Scientist: A tyrosine stands out at the far end of one helix in our target, the UPF0102 protein AD998_17770 from the Bacteroidota/Chlorobiota group.

The target sequence is MGKQKKNTLAKGLEQEQKALAFLENKGYTLLAQNYRYKKGEIDLIVQKENWIVFVEVRFRASNEFGYPEQTISASKKKLLLQTAEQYTYETAWQGNIRFDVVAILGDTLEHFEDAII

The starting 81-residue minibinder is QLEEFQRKLERFFQEFREFRKKFQEKFKKFKDDPGSEERKELREERKREFEEFMERYKDLDEEEEELRREFEERRRRRRRR

Structure prediction before any mutation:
């Protein structure tokens, strides 16, 4: 009984740290975490070479897998775009940008590049 | 109706990609002159065009919700039949 709802915030932070460590091992560098603008939030903003990548970290139930784009509503995707554009405007970033998903199921991570379209 | 919404959503993302590509190309002209007044004006143009782009798609949220409601209503009617 003590596992139900006990540390949802701490679990979310742990999952984001797993995703960040995974991305750092692939050569990405963290630029921002939990970046917010208006009603939007981006879990991780990372950089590799001439790419800034806006990452949505998705936590999945242990016996469910699905398609990252199918679980993100159009409303959420619009907020991600607006928030990312503000970030690039504020930082004067002129390079490429990409929107990725890192899906976590238990101890398994999957990285879907350019998955938000 | 669902296919029409999906095509609109694909167009939304295509227009965003086109917006990004357009301004990436436009900003290349100023890589040796980053402090010019023309570059500052381009930065403001980018801001205005993005706002106009988002305004053209301001109804996406409501359209998605309307499709959800219609699907639920049709499901209820079919269960009675």
């Amino acid at each position: 009984m003590g596992k139900q709802k006990k540390n949802t915030l701490a679990k979310g932070l742990e999952q984001e740290q797993k995703a960040l460590a995974f991305l750092e091992n692939k050569g990405y560098t963290l630029l921002a975490q939990n970046y917010r603008y208006k009603k939007g939030e981006i879990d991780l903003i990372v950089q590799k070479e001439n790419w800034i990548v806006f990452v949505e970290v998705r936590f999945r139930a242990s016996n469910e897998f699905g398609y990252p784009e199918q679980t993100i509503s159009a409303s959420k995707k619009k907020l991600l775009l607006q928030t990312a554009e503000q970030y690039t405007y504020e930082t004067a970033w002129q390079g490429n940008i990409r929107f990725d998903v890192v899906a976590i199921l238990g101890d398994t991570l999957e990285h879907f590049e350019d998955a938000i379209i | 109706q669902l296919e029409e919404f999906q095509r609109k959503l694909e167009r939304f993302f295509q227009e965003f990609r086109e917006f990004r590509k357009k301004f990436q190309e436009k900003f290349k002209k100023f890589k040796d002159d980053p402090g010019s007044e023309e570059r500052k004006e381009l930065r403001e143009e980018r801001k205005r065009e993005f706002e106009e782009f988002m305004e053209r798609y301001k109804d996406l949220d409501e359209e998605e919700e309307e499709l959800r409601r219609e699907f639920e209503e049709r499901r209820r009617r079919r269960r009675r039949r």

How does it sit against that tyrosine?

Colleague: Its two helices cover the target helix running from Ala74 to that residue, Tyr89, and reach the strand carrying Ile97. All structures and binding effects here are model predictions, not experimental findings.

Scientist: What happens with Phe50Arg + Lys58Trp in the binder?

Colleague: They are expected to reduce affinity sharply. Phe50, in the second helix, rests on the target's Gln82 and Glu85, while Lys58 only grazes Lys78. Replacing a flat ring with a flexible, charged chain may cost that packing, but the variant has no reliable placement to inspect.

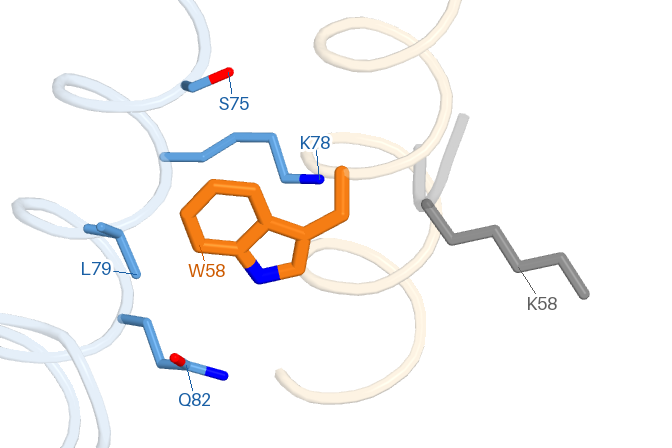
Lys58Trp is overlaid on the earlier pose near target Lys78 and Gln82, with the old side chain gray, the new one orange and target residues blue. In every panel, a dashed line is a polar contact in that particular model; a bond that most other predictions lack is treated as absent in the text.

Scientist: And Phe27Tyr + Phe50Ala?

Colleague: That pair is predicted to destabilize the complex severely, again leaving the binder's position uncertain. Phe27, in the first helix, lies against the target's Gln94 and gains only a hydroxyl. Alanine removes the whole ring at 50, plausibly the greater disruption.

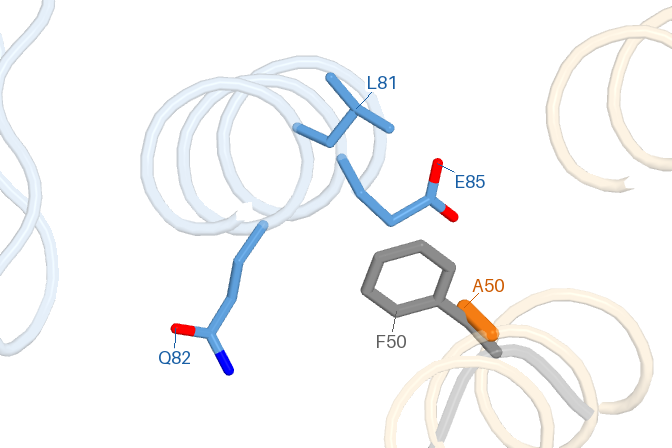
Phe50Ala is shown with target Leu81, Gln82 and Glu85.

Scientist: What about Phe16Leu + Glu64Lys?

Colleague: Expect a large reduction in predicted affinity. Phe16 covers the target's hydrophobic Leu81 and Ile97. Glu64 hydrogen-bonds to the backbone of Ala74 and Ser75, capping the start of the target helix, which lysine cannot do. With no dependable pose, either mutation could be responsible.

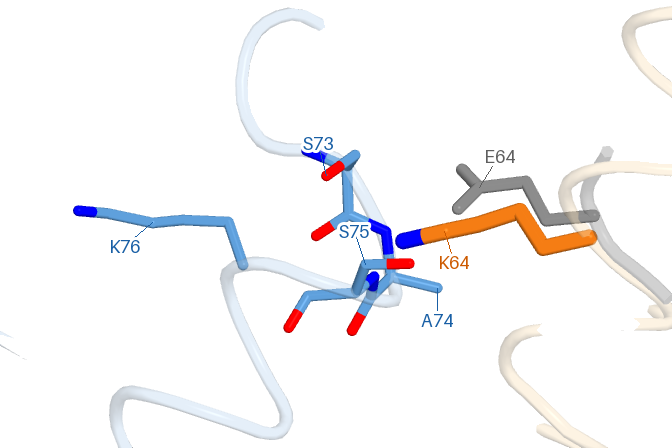
Glu64Lys is overlaid on the earlier pose by target Ser73, Ala74 and Ser75.

Scientist: How does Phe5Ile + Arg39Ser + Glu64Met fare?

Colleague: It is predicted to destabilize the complex. Met64 still touches the target's Ala74 but loses the capping bonds, and Ile5 gives up Phe5's contact with that alanine. Position 39 only brushes Gln94 either way. Hydrogen bonds from the binder's Gln24, Arg43 and Arg46 also disappear, and new packing elsewhere apparently cannot compensate.

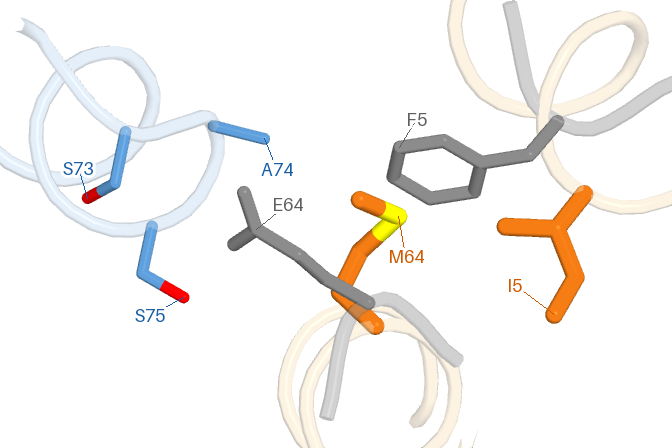
Glu64Met and Phe5Ile appear beside target Ser73, Ala74 and Ser75.

Scientist: Take Leu9Tyr + Phe13Trp + Glu64Ile.

Colleague: Affinity is expected to be greatly reduced, and no trustworthy pose emerges. Leu9 meets the target's Ala74, while Phe13 sits among Lys77, Leu81 and Ile117. Larger side chains might crowd there, but isoleucine also removes the cap.

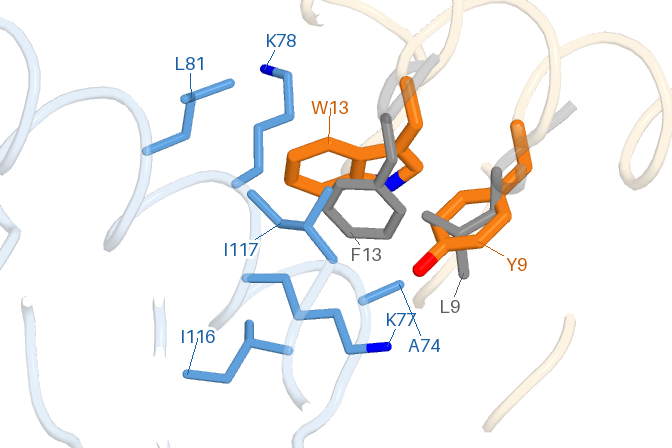
Phe13Trp and Leu9Tyr are shown with target Ala74, Lys77, Leu81 and Ile117.

Scientist: What of Phe27His + Phe50Tyr + Lys58Asp?

Colleague: The prediction is a strongly destabilized complex. Both rings, formerly against the target's Gln94 and its Gln82 and Glu85, become more polar, and position 58 reverses charge. Perhaps even a hydroxyl fits poorly at 50, though the pose is too uncertain to tell.

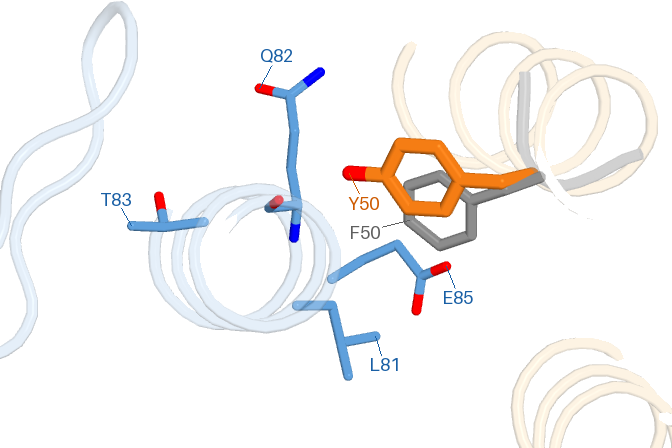
Phe50Tyr is overlaid on the earlier pose near target Leu81, Gln82 and Glu85.

Scientist: And Glu44Arg + Glu64Ala?

Colleague: They are expected to reduce affinity substantially. Glu44 only skims the target's Tyr89, and neither replacement keeps a lasting contact. Alanine cannot reach the backbone that Glu64 capped, which seems the likelier cause.

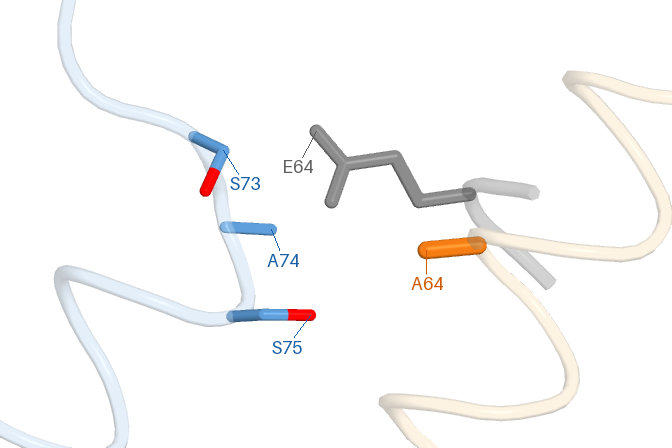
Glu64Ala is shown by target Ser73, Ala74 and Ser75.

Scientist: What does Phe16Tyr + Arg56Lys + Arg68Gln do?

Colleague: It is expected to enhance affinity, and becomes the current lead. Tyr16 keeps the packing on the target's Leu81 and Ile97 and adds a hydrogen bond to Glu85, so its ring and hydroxyl suit this boundary between nonpolar and charged surface. The binder's Glu64 gains a bond to Ser75, while Arg46 loses one to Thr88. Positions 56 and 68 have no stable target contact, making Tyr16 the likeliest contributor, though it is not isolated.

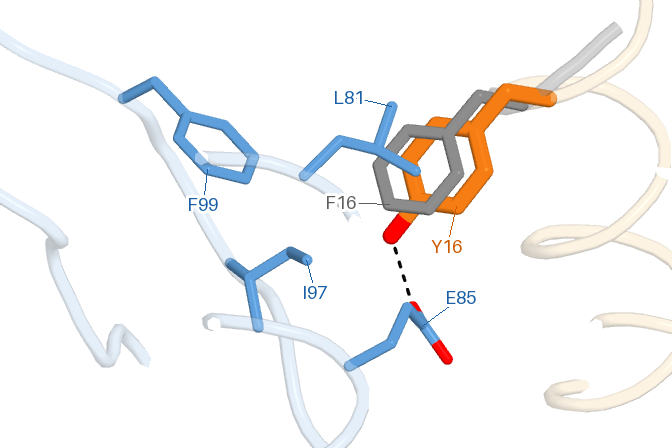
Phe16Tyr appears with target Leu81, Glu85, Ile97 and Phe99.

Scientist: On that background, what about Phe27Leu + Arg43His?

Colleague: This is predicted to destabilize the complex relative to the current lead. Leu27 still packs against the target's Gln94. Arg43 lay along Tyr89 and bonded to its backbone, whereas the shorter histidine hardly reaches it. The binder's neighboring Glu44 also loses its hold on Tyr89.

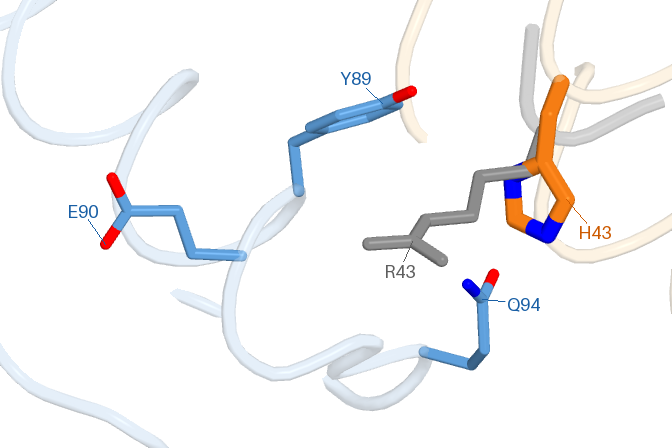
Arg43His is shown near target Tyr89, Glu90 and Gln94.

Scientist: And Arg17Lys + Phe27Gly?

Colleague: Predicted affinity is essentially unchanged, so the current lead stays. Lys17 packs on the target's Ile117, which arginine only grazed, while Gly27 nearly abandons Gln94. The binder's Tyr16 gains contact with Phe99 and Ile117, but Gln24 loses its bond to Gly95. Gains and losses may cancel.

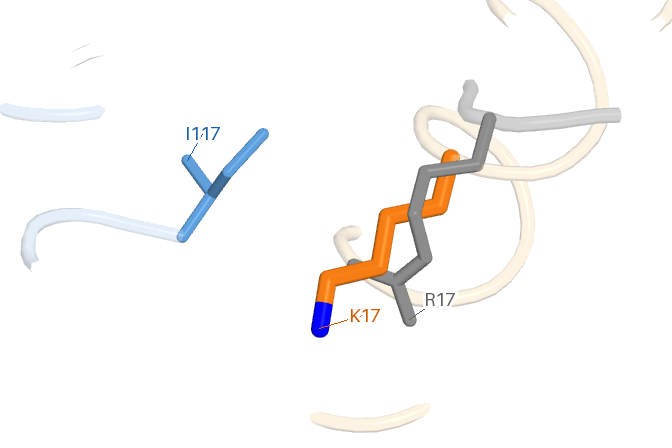
Arg17Lys is shown beside target Ile117.

Scientist: How about Phe27Leu + Arg43Glu + Leu60Tyr?

Colleague: Together they are expected to reduce affinity. Leu27 retains the target's Gln94, and Tyr60 adds Ala74 to its Lys78 contact. Glu43, however, scarcely touches Tyr89 and cannot donate a hydrogen bond to its backbone. Both replacements at 43 suggest that arginine's reach matters, although Phe27Leu accompanies each.

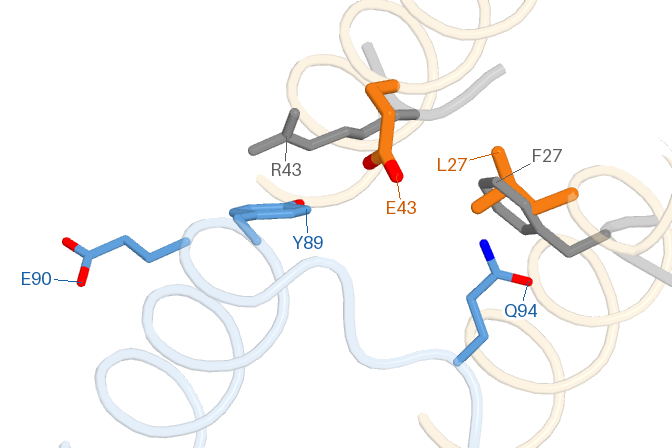
Arg43Glu and Phe27Leu appear with target Tyr89, Glu90 and Gln94.

Scientist: What happens with Tyr16Ile + Glu44Ser + Glu64Lys?

Colleague: The complex is predicted to be heavily destabilized. No credible pose results, but the mutations remove the groups that hydrogen-bond to the target's Glu85, Tyr89 and helix start, respectively. Their separate costs are unknown.

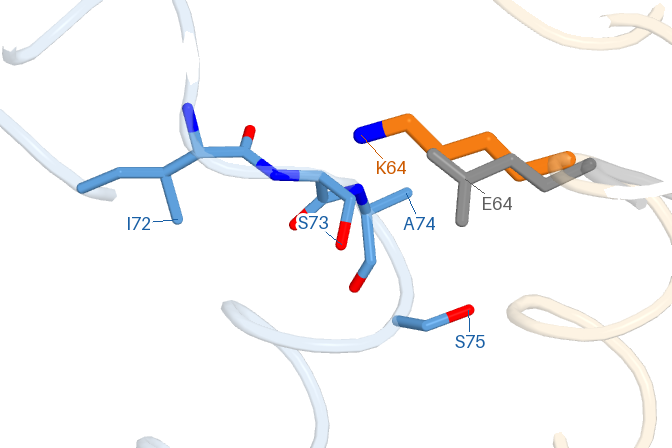
Glu64Lys is overlaid on the earlier pose near target Ser73, Ala74 and Ser75.

Scientist: And Phe13Asp + Phe50Tyr + Asp61Gln?

Colleague: A steep reduction in affinity is expected, with the binder's placement unresolved. Aspartate would put a charge beside the target's Leu81 and Ile117, and glutamine cannot keep Asp61's salt bridge to Lys78. Phe50Tyr also recurs, so there are several possible causes.

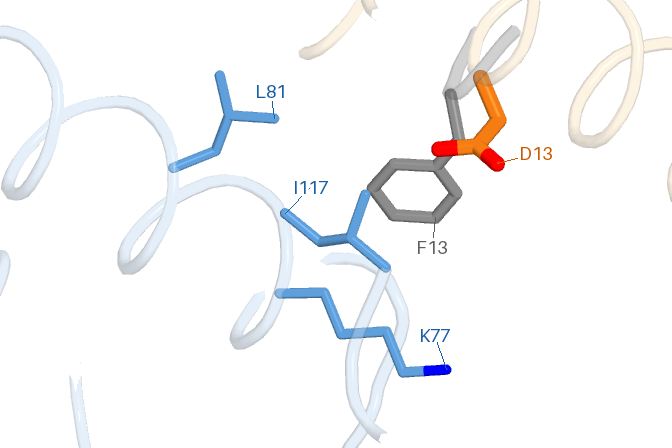
Phe13Asp is overlaid on the earlier pose among target Lys77, Leu81 and Ile117.

Scientist: What about Phe13Leu + Phe27Gly?

Colleague: This variant is predicted to stabilize the complex, and replaces the current lead. Leu13 keeps the target's Ile117 but releases Lys77 and Leu81, and Gly27 only grazes Gln94. The binder's Tyr16 now reaches Phe99 and Ile117, and Arg17 bonds to the Ile117 backbone. A smaller hydrophobic residue at 13 may let the helix settle closer. Still, Tyr16 gains the same contacts in the earlier Gly27 variant, so Leu13 cannot take sole credit.

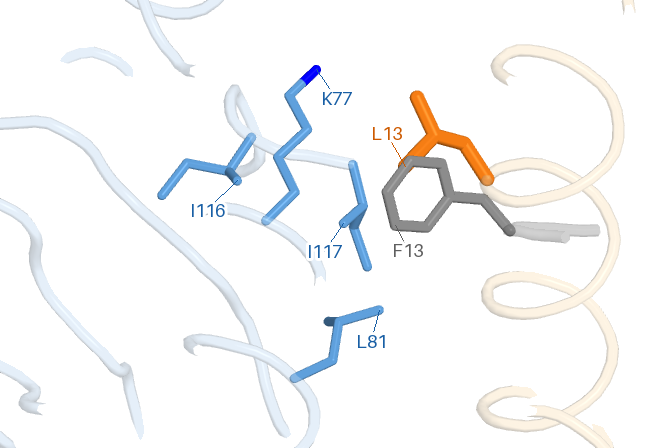
Phe13Leu is shown with target Lys77, Leu81, Ile116 and Ile117.

Scientist: From there, what does Leu9Phe + Lys47Met + Lys58Pro do?

Colleague: It is expected to leave affinity about level, and is not carried forward. Phe9 adds the target's Lys77 to its Ala74 contact, Met47 packs on Tyr89 as lysine did, and Pro58 stays peripheral. The binder's Asp61 loses its Lys78 salt bridge, perhaps offsetting the added packing.

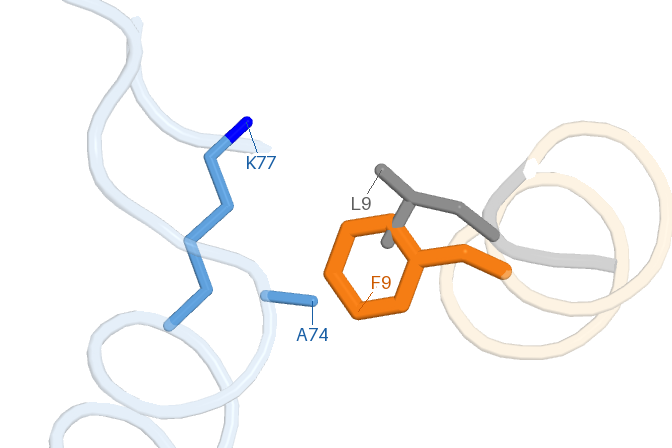
Leu9Phe appears beside target Ala74 and Lys77.

Scientist: And Lys31Arg + Leu42Val?

Colleague: Predicted stability barely moves, so the current lead remains. Position 31, in the binder's loop, stays clear of the target. The shorter Val42 largely lets go of Gln94, while the binder's Arg39 packs there instead, suggesting a forgiving edge.

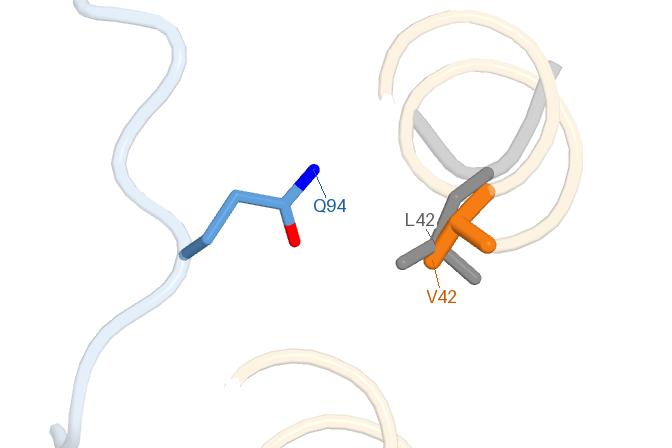
Leu42Val is shown near target Gln94.

Scientist: What about Lys31Arg + Phe50Val?

Colleague: That is expected to reduce affinity markedly. Phe50 spans the target's Leu81, Gln82 and Glu85, but valine keeps only Glu85. The binder's Met54 picks up the vacated contacts, apparently not enough, and Arg17 loses its backbone bond. Since Lys31Arg is tolerated in the previous variant, Phe50Val is the probable cause.

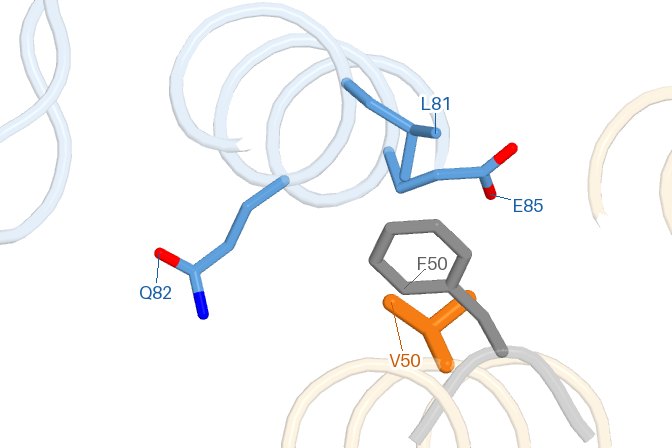
Phe50Val is shown with target Leu81, Gln82 and Glu85.

Scientist: Which design is best overall?

Colleague: The one carrying Phe13Leu + Phe16Tyr + Phe27Gly + Arg56Lys + Arg68Gln. It is expected to enhance affinity over the start, and its interface is modelled with confidence.

Its sequence is QLEEFQRKLERFLQEYREFRKKFQEKGKKFKDDPGSEERKELREERKREFEEFMEKYKDLDEEEEELQREFEERRRRRRRR

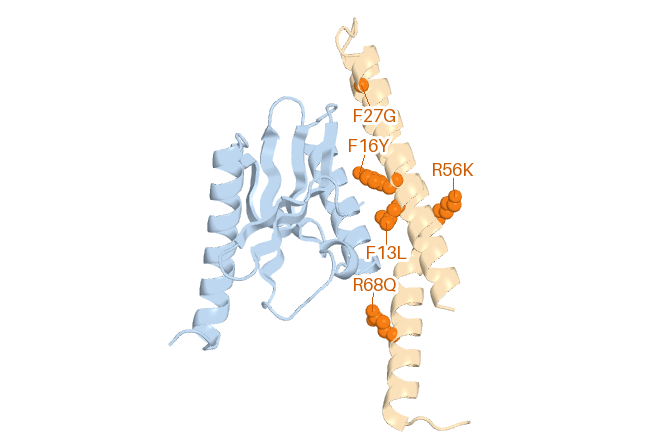
The whole final complex shows the target in pale blue, the binder in pale orange and the side chains that differ from the start as orange spheres.

Scientist: So what does this target want from a binder?

Colleague: The predictions favor a nonpolar core edged with hydrogen bonds. On the binder, they favor phenylalanine at 50 across the target's Leu81, Gln82 and Glu85, and tyrosine at 16, covering Leu81 while bonding to Glu85. Position 13 suits a moderate hydrophobic residue against Ile117. Around these, they favor Glu64 capping the helix at Ala74 and Ser75, and Arg43 reaching the Tyr89 backbone. Positions 27 and 42, facing Gln94, appear to tolerate smaller side chains.

Avoid replacing Phe50, Glu64 or Arg43, since every variant that does so is predicted to bind more weakly, and be wary of charge or extra bulk at 13. Because the mutations come in groups, these preferences remain inferences.